# Substitutions in a minibinder against a phenylalanine-tRNA ligase domain

The target is the tRNA-binding domain of the phenylalanine-tRNA ligase beta subunit from Anaplasma marginale.

Target sequence: GQDPAPFVVARVGAVKPHPSADKLKVCEVFDGADHMQVVCGASNVREGMLSVLARCGAVMPNGGPTIVEAVLRGVKSHGMLCSADELGVQGWRAQDSGILDLPSSDYEVGDSFF

Starting binder sequence: DEARERIRRLVEEIKSEERLEEIHRRHGVGLNRLRVLLYRLLDAAENGAQMAYAEEIAEFFERLLAQ

The two are predicted to dock like this:
Amino acid sequence: GQDPAPFVVARVGAVKPHPSADKLKVCEVFDGADHMQVVCGASNVREGMLSVLARCGAVMPNGGPTIVEAVLRGVKSHGMLCSADELGVQGWRAQDSGILDLPSSDYEVGDSFF
Amino acid sequence: DEARERIRRLVEEIKSEERLEEIHRRHGVGLNRLRVLLYRLLDAAENGAQMAYAEEIAEFFERLLAQ
């Protein structure tokens, strides 16, 4: 069968502190069809933000472990929000410590990012 | 066991923010990803959770550190 796109434009909803890890947040993420929980360690994640979700099953362009459903200090996470450097995206600012913050004028939730 | 001890030694090497920032700058792995992977290693070191995936993570970090 056909697999869903591994990297999609997604909207961040509610952002809450992680109960057991100071540098993590527990985020609601909408991928155009479903809401899911994603644990995120980026300092710039915020409610209303448009970013790129790597779905479970995604293989990152720069290698390393496949994205999987995970438990992080007791909280489930169903994907990962990505930075520009990880995706090899040209033309973005050098805010490399954070996840992509996409302008809503140029991107639609649910679109394949690649 | 031996896998958990390997993972614990690796965590000690990479757990500082300074070290994660160096890995980020040198290899282009985002800090969010590095932190998420580090917490997975910490869980494995502490209680043996999901060891097969933790060993994949450890291999990834070890490859980066060898470069």

All structures and effects described here are computed predictions, plausible but untested by experiment.

## Leu31Gln and Asp43Arg

Both positions lie in binder helix 3. Leu31 rests against target Ser97, while Asp43 forms a salt bridge with target Arg73 and hydrogen-bonds to its backbone.

Computed binding goes down sharply, and the binder cannot be placed reliably. A likely cause is that Arg43 puts a positive charge beside another, though Gln31 may contribute. The starting design remains the baseline.

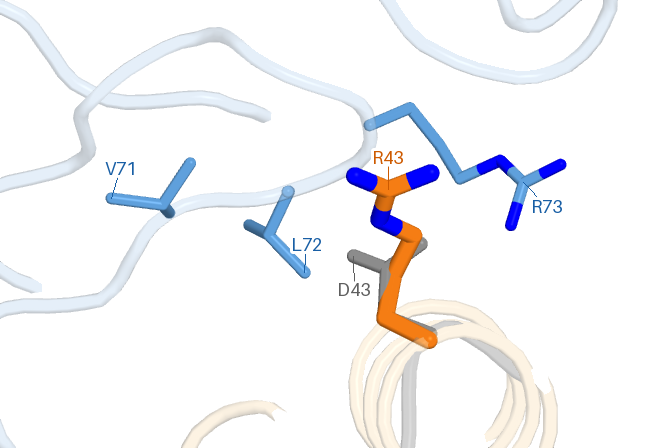
Asp43Arg, overlaid on the baseline pose near target Val71, Leu72 and Arg73, with the old side chain gray, the new one orange and target residues blue. Each close-up shows one of several predicted models, with close polar atoms joined by dashes; only those that persist from model to model count as bonds in the text.

## Glu17Asp and Phe60Tyr

Glu17, in binder helix 2, pairs with target Lys23. Phe60, in helix 4, lies against target Gly64 and Pro65.

Predicted binding is essentially unchanged, so neither substitution is kept. Asp17 retains the salt bridge and Tyr60 the packing, probably because charge and ring are conserved. Elsewhere, binder Leu37 meets target Pro65, and binder Arg33 loses its hydrogen bond to target Asn62.

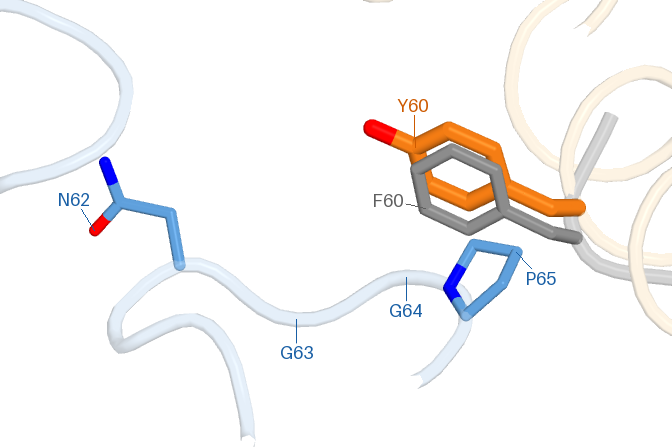
Phe60Tyr beside target Asn62, Gly63, Gly64 and Pro65.

## Val36Phe and Tyr39Leu

In binder helix 3, Val36 touches target Leu72, and Tyr39 contacts target Ala21, Leu24 and Arg73.

The calculation strongly disfavors this variant and yields no dependable complex. A phenyl ring may be too bulky for the valine's place, but its effect cannot be separated from that of Leu39.

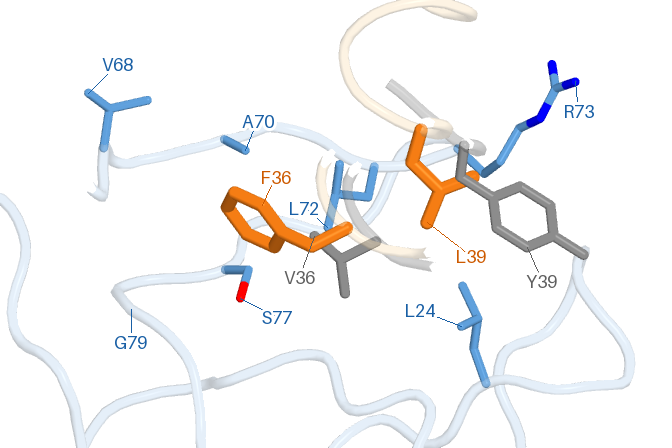
Val36Phe and Tyr39Leu near target Leu24, Leu72 and Arg73.

## Asn32Glu and Arg35Asn

Both helix 3 residues hydrogen-bond to the backbone of target Gly41. Asn32 also bonds to the target backbone at Leu81 and nestles against Gly41, Ala42 and Ile99.

Predicted binding is much weaker, with the binder's position uncertain. Backbone carbonyls need hydrogen-bond donors, which suggests an explanation: charged glutamate cannot donate, and Asn35 may be too short to reach.

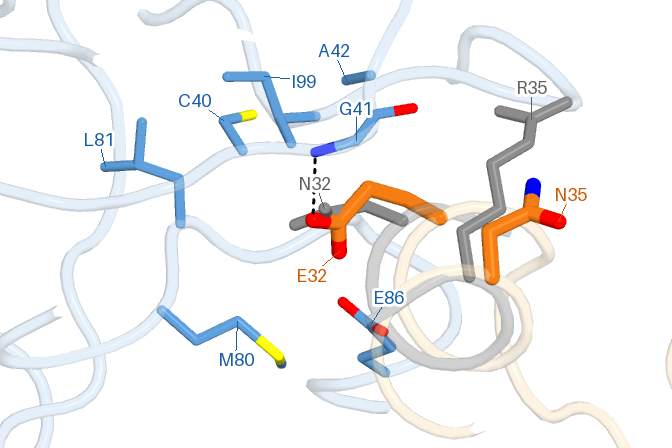
Asn32Glu and Arg35Asn near target Gly41, Ala42, Leu81 and Glu86.

## Leu42Ile and Glu56Arg

Leu42, in helix 3, only grazes target Arg73, and Glu56, in helix 4, only brushes target Pro65.

Computed binding holds about level, and the baseline stays. The new side chains remain peripheral, which probably explains the tolerance. Binder Leu31 loses contact with target Ser97.

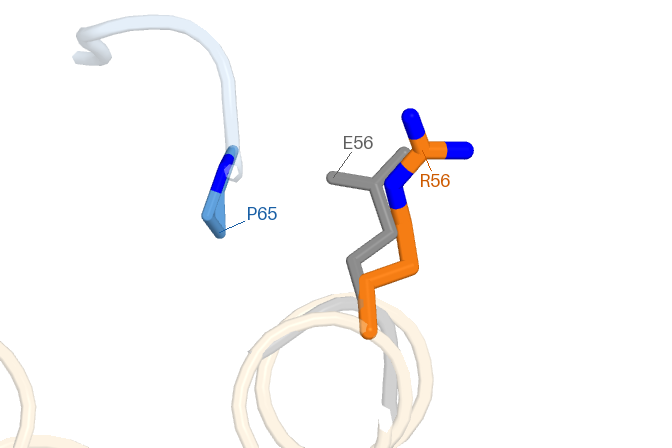
Glu56Arg beside target Pro65.

## Gly30Gln and Leu42Met

Gly30, in the binder loop before helix 3, makes faint contact with target Ser83 and Glu86. Leu42 sits at the fringe of target Arg73.

Computed binding drops steeply, and no trustworthy arrangement emerges. Glycine allows turns and close approaches that other residues resist, so Gln30 is a plausible culprit, although Met42 is not cleared.

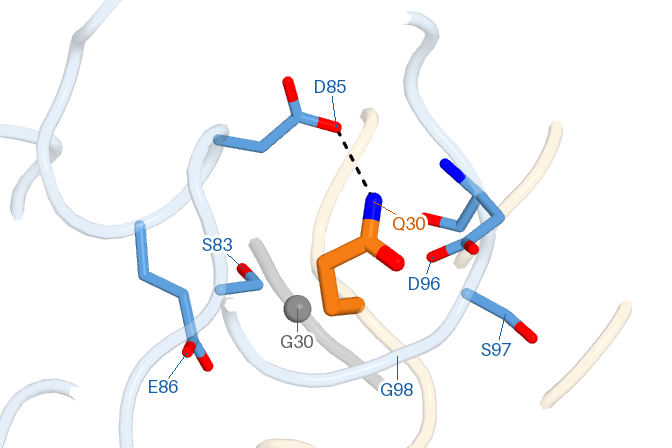
Gly30Gln near target Ser83, Asp85, Glu86 and Ser97.

## Gly28His and Asn32Val

The backbone of binder loop residue Gly28 hydrogen-bonds to target Asn62. Asn32 bonds to the target backbone at Gly41 and Leu81.

This pair is heavily disfavored by the calculation, leaving no reliable contacts to inspect. Valine's side chain cannot hydrogen-bond, and histidine may distort the loop; either could be responsible.

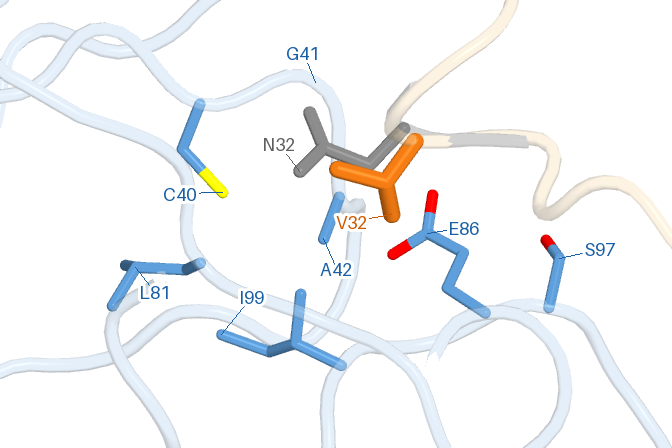
Asn32Val near target Gly41, Ala42, Leu81 and Ile99.

## Asn32Ser and Tyr39Ile

Binder Asn32 sits among target Gly41, Ala42, Leu81 and Ile99. Two helical turns along, Tyr39 lies against target Ala21, Leu24 and Arg73.

Predicted binding is stronger, and this variant becomes the baseline. Ser32 gives up Leu81 and Ile99 but keeps the Gly41 hydrogen bond and stays against Gly41 and Ala42. Ile39 retains the tyrosine's partners and adds target Leu72. A small donor may fit more easily against the backbone, and a branched hydrocarbon may suit the target leucines. Neither can be credited alone.

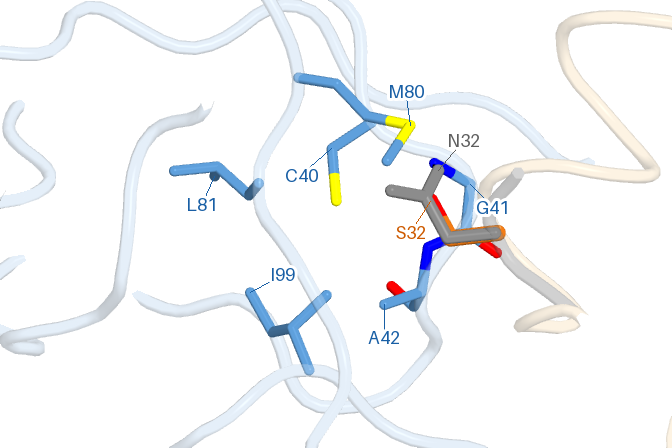
Asn32Ser near target Gly41, Ala42, Leu81 and Ile99.

## Arg40Trp and Glu56Lys

Arg40, in helix 3, leans on target Ala70 and Leu72 without forming a salt bridge. Glu56 hardly reaches target Pro65.

Computed binding goes up, and both substitutions join the baseline. Trp40 covers target Val68 as well as Ala70 and Leu72, while Lys56 stays marginal. Binder Gln50 gains a hydrogen bond to the backbone of target Val71. The nonpolar patch plausibly prefers an uncharged partner, though the charge reversal at 56 could also matter.

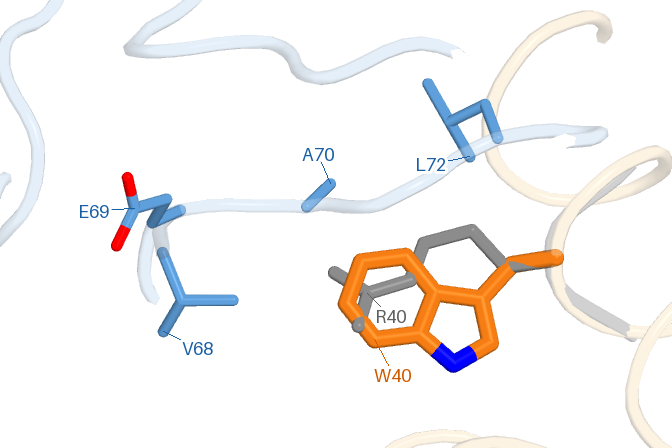
Arg40Trp beside target Val68, Glu69, Ala70 and Leu72.

## Ser32Tyr and Phe60Ile

In this baseline, Ser32 hydrogen-bonds to the target backbone at both Gly41 and Ala42. Phe60 covers target Gly64 and Pro65.

Predicted binding is far weaker, and the docking is uncertain. Tyrosine probably overfills the serine's space, while isoleucine lacks a flat ring to lay against glycine and proline.

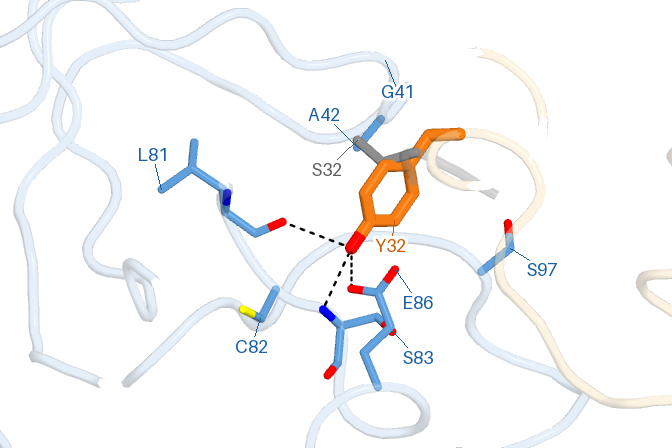
Ser32Tyr near target Gly41, Ala42, Leu81 and Glu86.

## Arg33Ile and Phe60His

Arg33, in helix 3, lies along target Met60, Met80 and Glu86, and hydrogen-bonds to target Asn62 and the backbone of Gly63 and Pro65. Binder Phe60 rests on that same loop.

The calculation disfavors the variant by a wide margin. Ile33 keeps Met80 and Glu86, bonding to the latter through its backbone, but releases the loop, which His60 merely skims. Binder Val36 gains target Met80, while Ser32 loses its hydrogen bonds. Loosening the hold on the loop from both helices likely explains the decline.

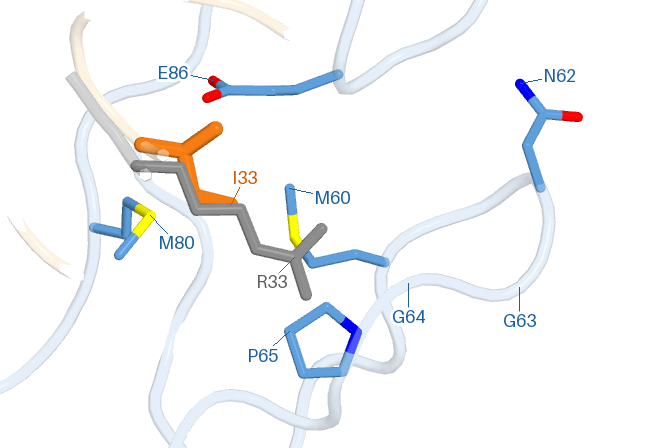
Arg33Ile near target Met60, Asn62, Pro65, Met80 and Glu86.

## Ile39Tyr and Gln50Met

Ile39 contacts target Ala21, Leu24, Leu72 and Arg73. Gln50, in the loop after binder helix 3, bonds to the backbone of target Val71.

Computed binding goes down. The restored tyrosine misses Leu72, and Met50, lacking glutamine's amide, makes no lasting contact. This fits a preference for isoleucine at 39, but the lost hydrogen bond could equally account for it.

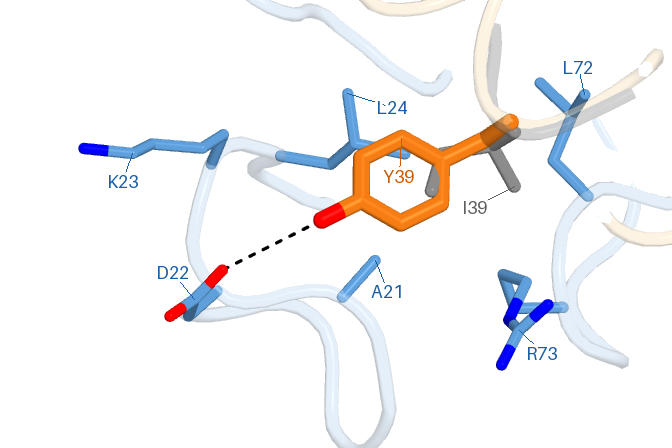
Ile39Tyr near target Ala21, Leu24, Leu72 and Arg73.

## Ser32Asn and Arg33Met

These helix 3 neighbors hydrogen-bond to separate target loops: Ser32 to Gly41 and Ala42, and Arg33 to Asn62, Gly63 and Pro65.

Predicted binding is weaker. Asn32 adds bonds to target Leu81 and Glu86, and Met33 preserves the arginine's packing but not its bonds to the Asn62 loop. Nearby packing shifts, with binder Val36 trading target Leu72 for Met80. The added contacts apparently cannot replace arginine's polar tip.

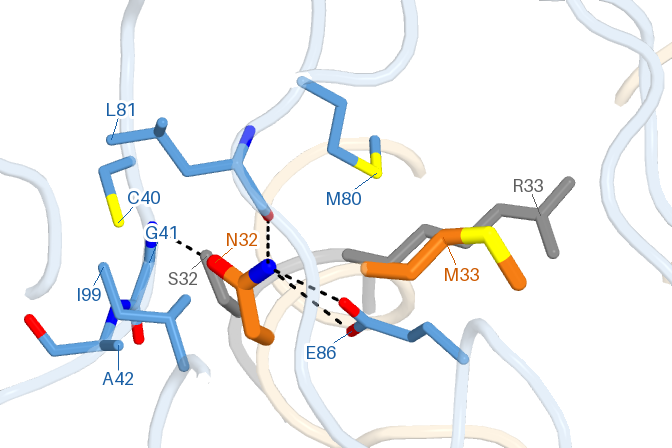
Ser32Asn and Arg33Met near target Gly41, Met80, Leu81 and Glu86.

## Glu17Gln and Tyr53Val

Glu17 now rests against target Lys23. Tyr53, in helix 4, spans target Pro65 and Val68 and hydrogen-bonds to the backbone of target Thr66.

The variant is disfavored by the calculation. Gln17 scarcely meets Lys23, Val53 keeps only Val68, and binder Leu31 leaves target Ser97. Shorter reach at 53 and lost charge at 17 may both count.

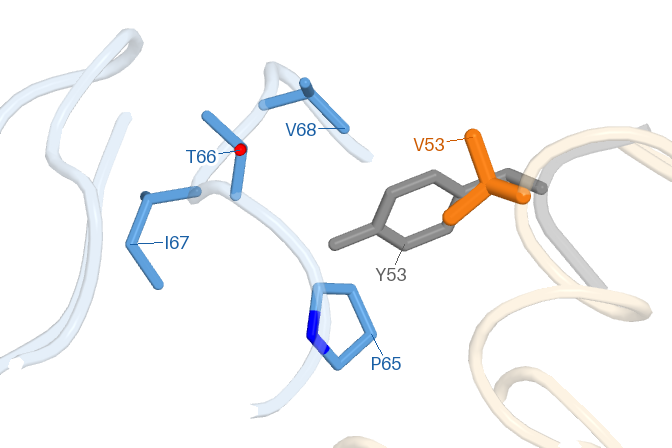
Tyr53Val beside target Pro65, Thr66, Ile67 and Val68.

## Ser32Asn and Leu42Glu

Ser32 bonds to the target backbone at Gly41 and Ala42, while Leu42 has only glancing contact with target Arg73.

Computed binding falls a long way. Asn32 bonds to target Leu81 instead. Glu42 forms a salt bridge with Arg73, but binder Glu46 loses its own, and Ile39 slips off target Ala21. The new bridge thus seems to displace an existing one, although the contacts do not fully explain so large a drop.

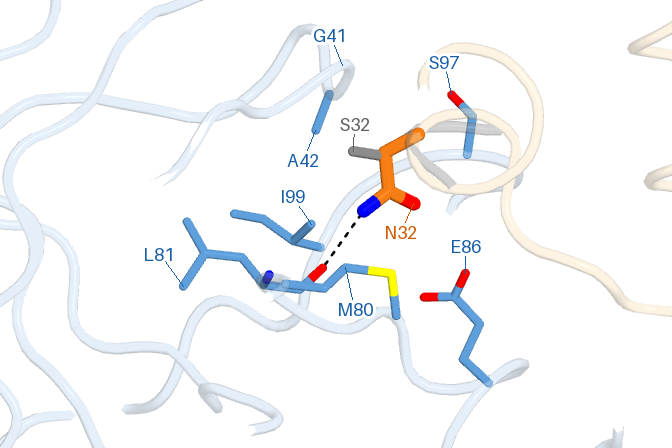
Ser32Asn near target Gly41, Ala42, Leu81 and Ile99.

## Leu37His and Trp40Ile

In helix 3, Leu37 has no consistent target partner, whereas Trp40 covers target Val68, Ala70 and Leu72.

The calculation favors this variant, and both substitutions are kept. His37 just brushes target Pro65 and Met80, and Ile40 touches only Leu72. Binder Gln50, Tyr53 and Phe60 gain packing against target Val71, Ala70 and Gly63, respectively, while the hydrogen bonds from Arg33 to Pro65 and Tyr53 to Thr66 disappear. A smaller residue at 40 may let helix 4 settle closer, but His37 could share the credit.

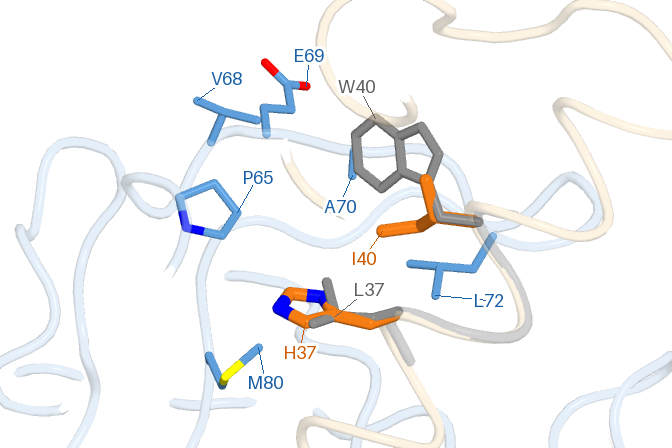
Leu37His and Trp40Ile near target Pro65, Val68, Ala70, Leu72 and Met80.

## What this target wants from a binder

The best design carries Asn32Ser, Leu37His, Tyr39Ile, Arg40Ile and Glu56Lys. Its predicted binding is far stronger than the starting design's, and its interface is modelled with confidence.

Final binder sequence: DEARERIRRLVEEIKSEERLEEIHRRHGVGLSRLRVHLIILLDAAENGAQMAYAEKIAEFFERLLAQ

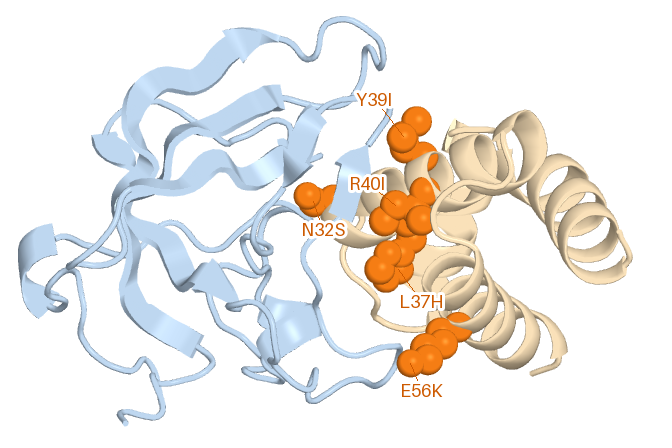
The final complex, with the target pale blue, the binder pale orange and side chains that differ from the start as orange spheres.

Because substitutions come in pairs, preferences at single positions are inferences. The site consists largely of loops, and the predictions favor hydrogen-bond donors along binder helix 3 to meet their backbone: a small serine at 32 and arginine at 35 for target Gly41, and arginine at 33 for the Asn62 loop. Around target Leu72 they favor compact nonpolar side chains, namely binder Val36, Ile39 and Ile40. The binder's acidic Asp43 and Glu46 pair with target Arg73, its Gln50 amide bonds to target Val71, and its Tyr53 and Phe60 rings flank target Pro65.

The predictions disfavor variants that put a bulky, acidic or nonpolar residue at binder position 32, remove Arg33, enlarge Val36, or replace Gly28 or Gly30. The same holds for those with a positive charge at 43, an extra acid at 42, or smaller side chains in place of the rings at 53 and 60.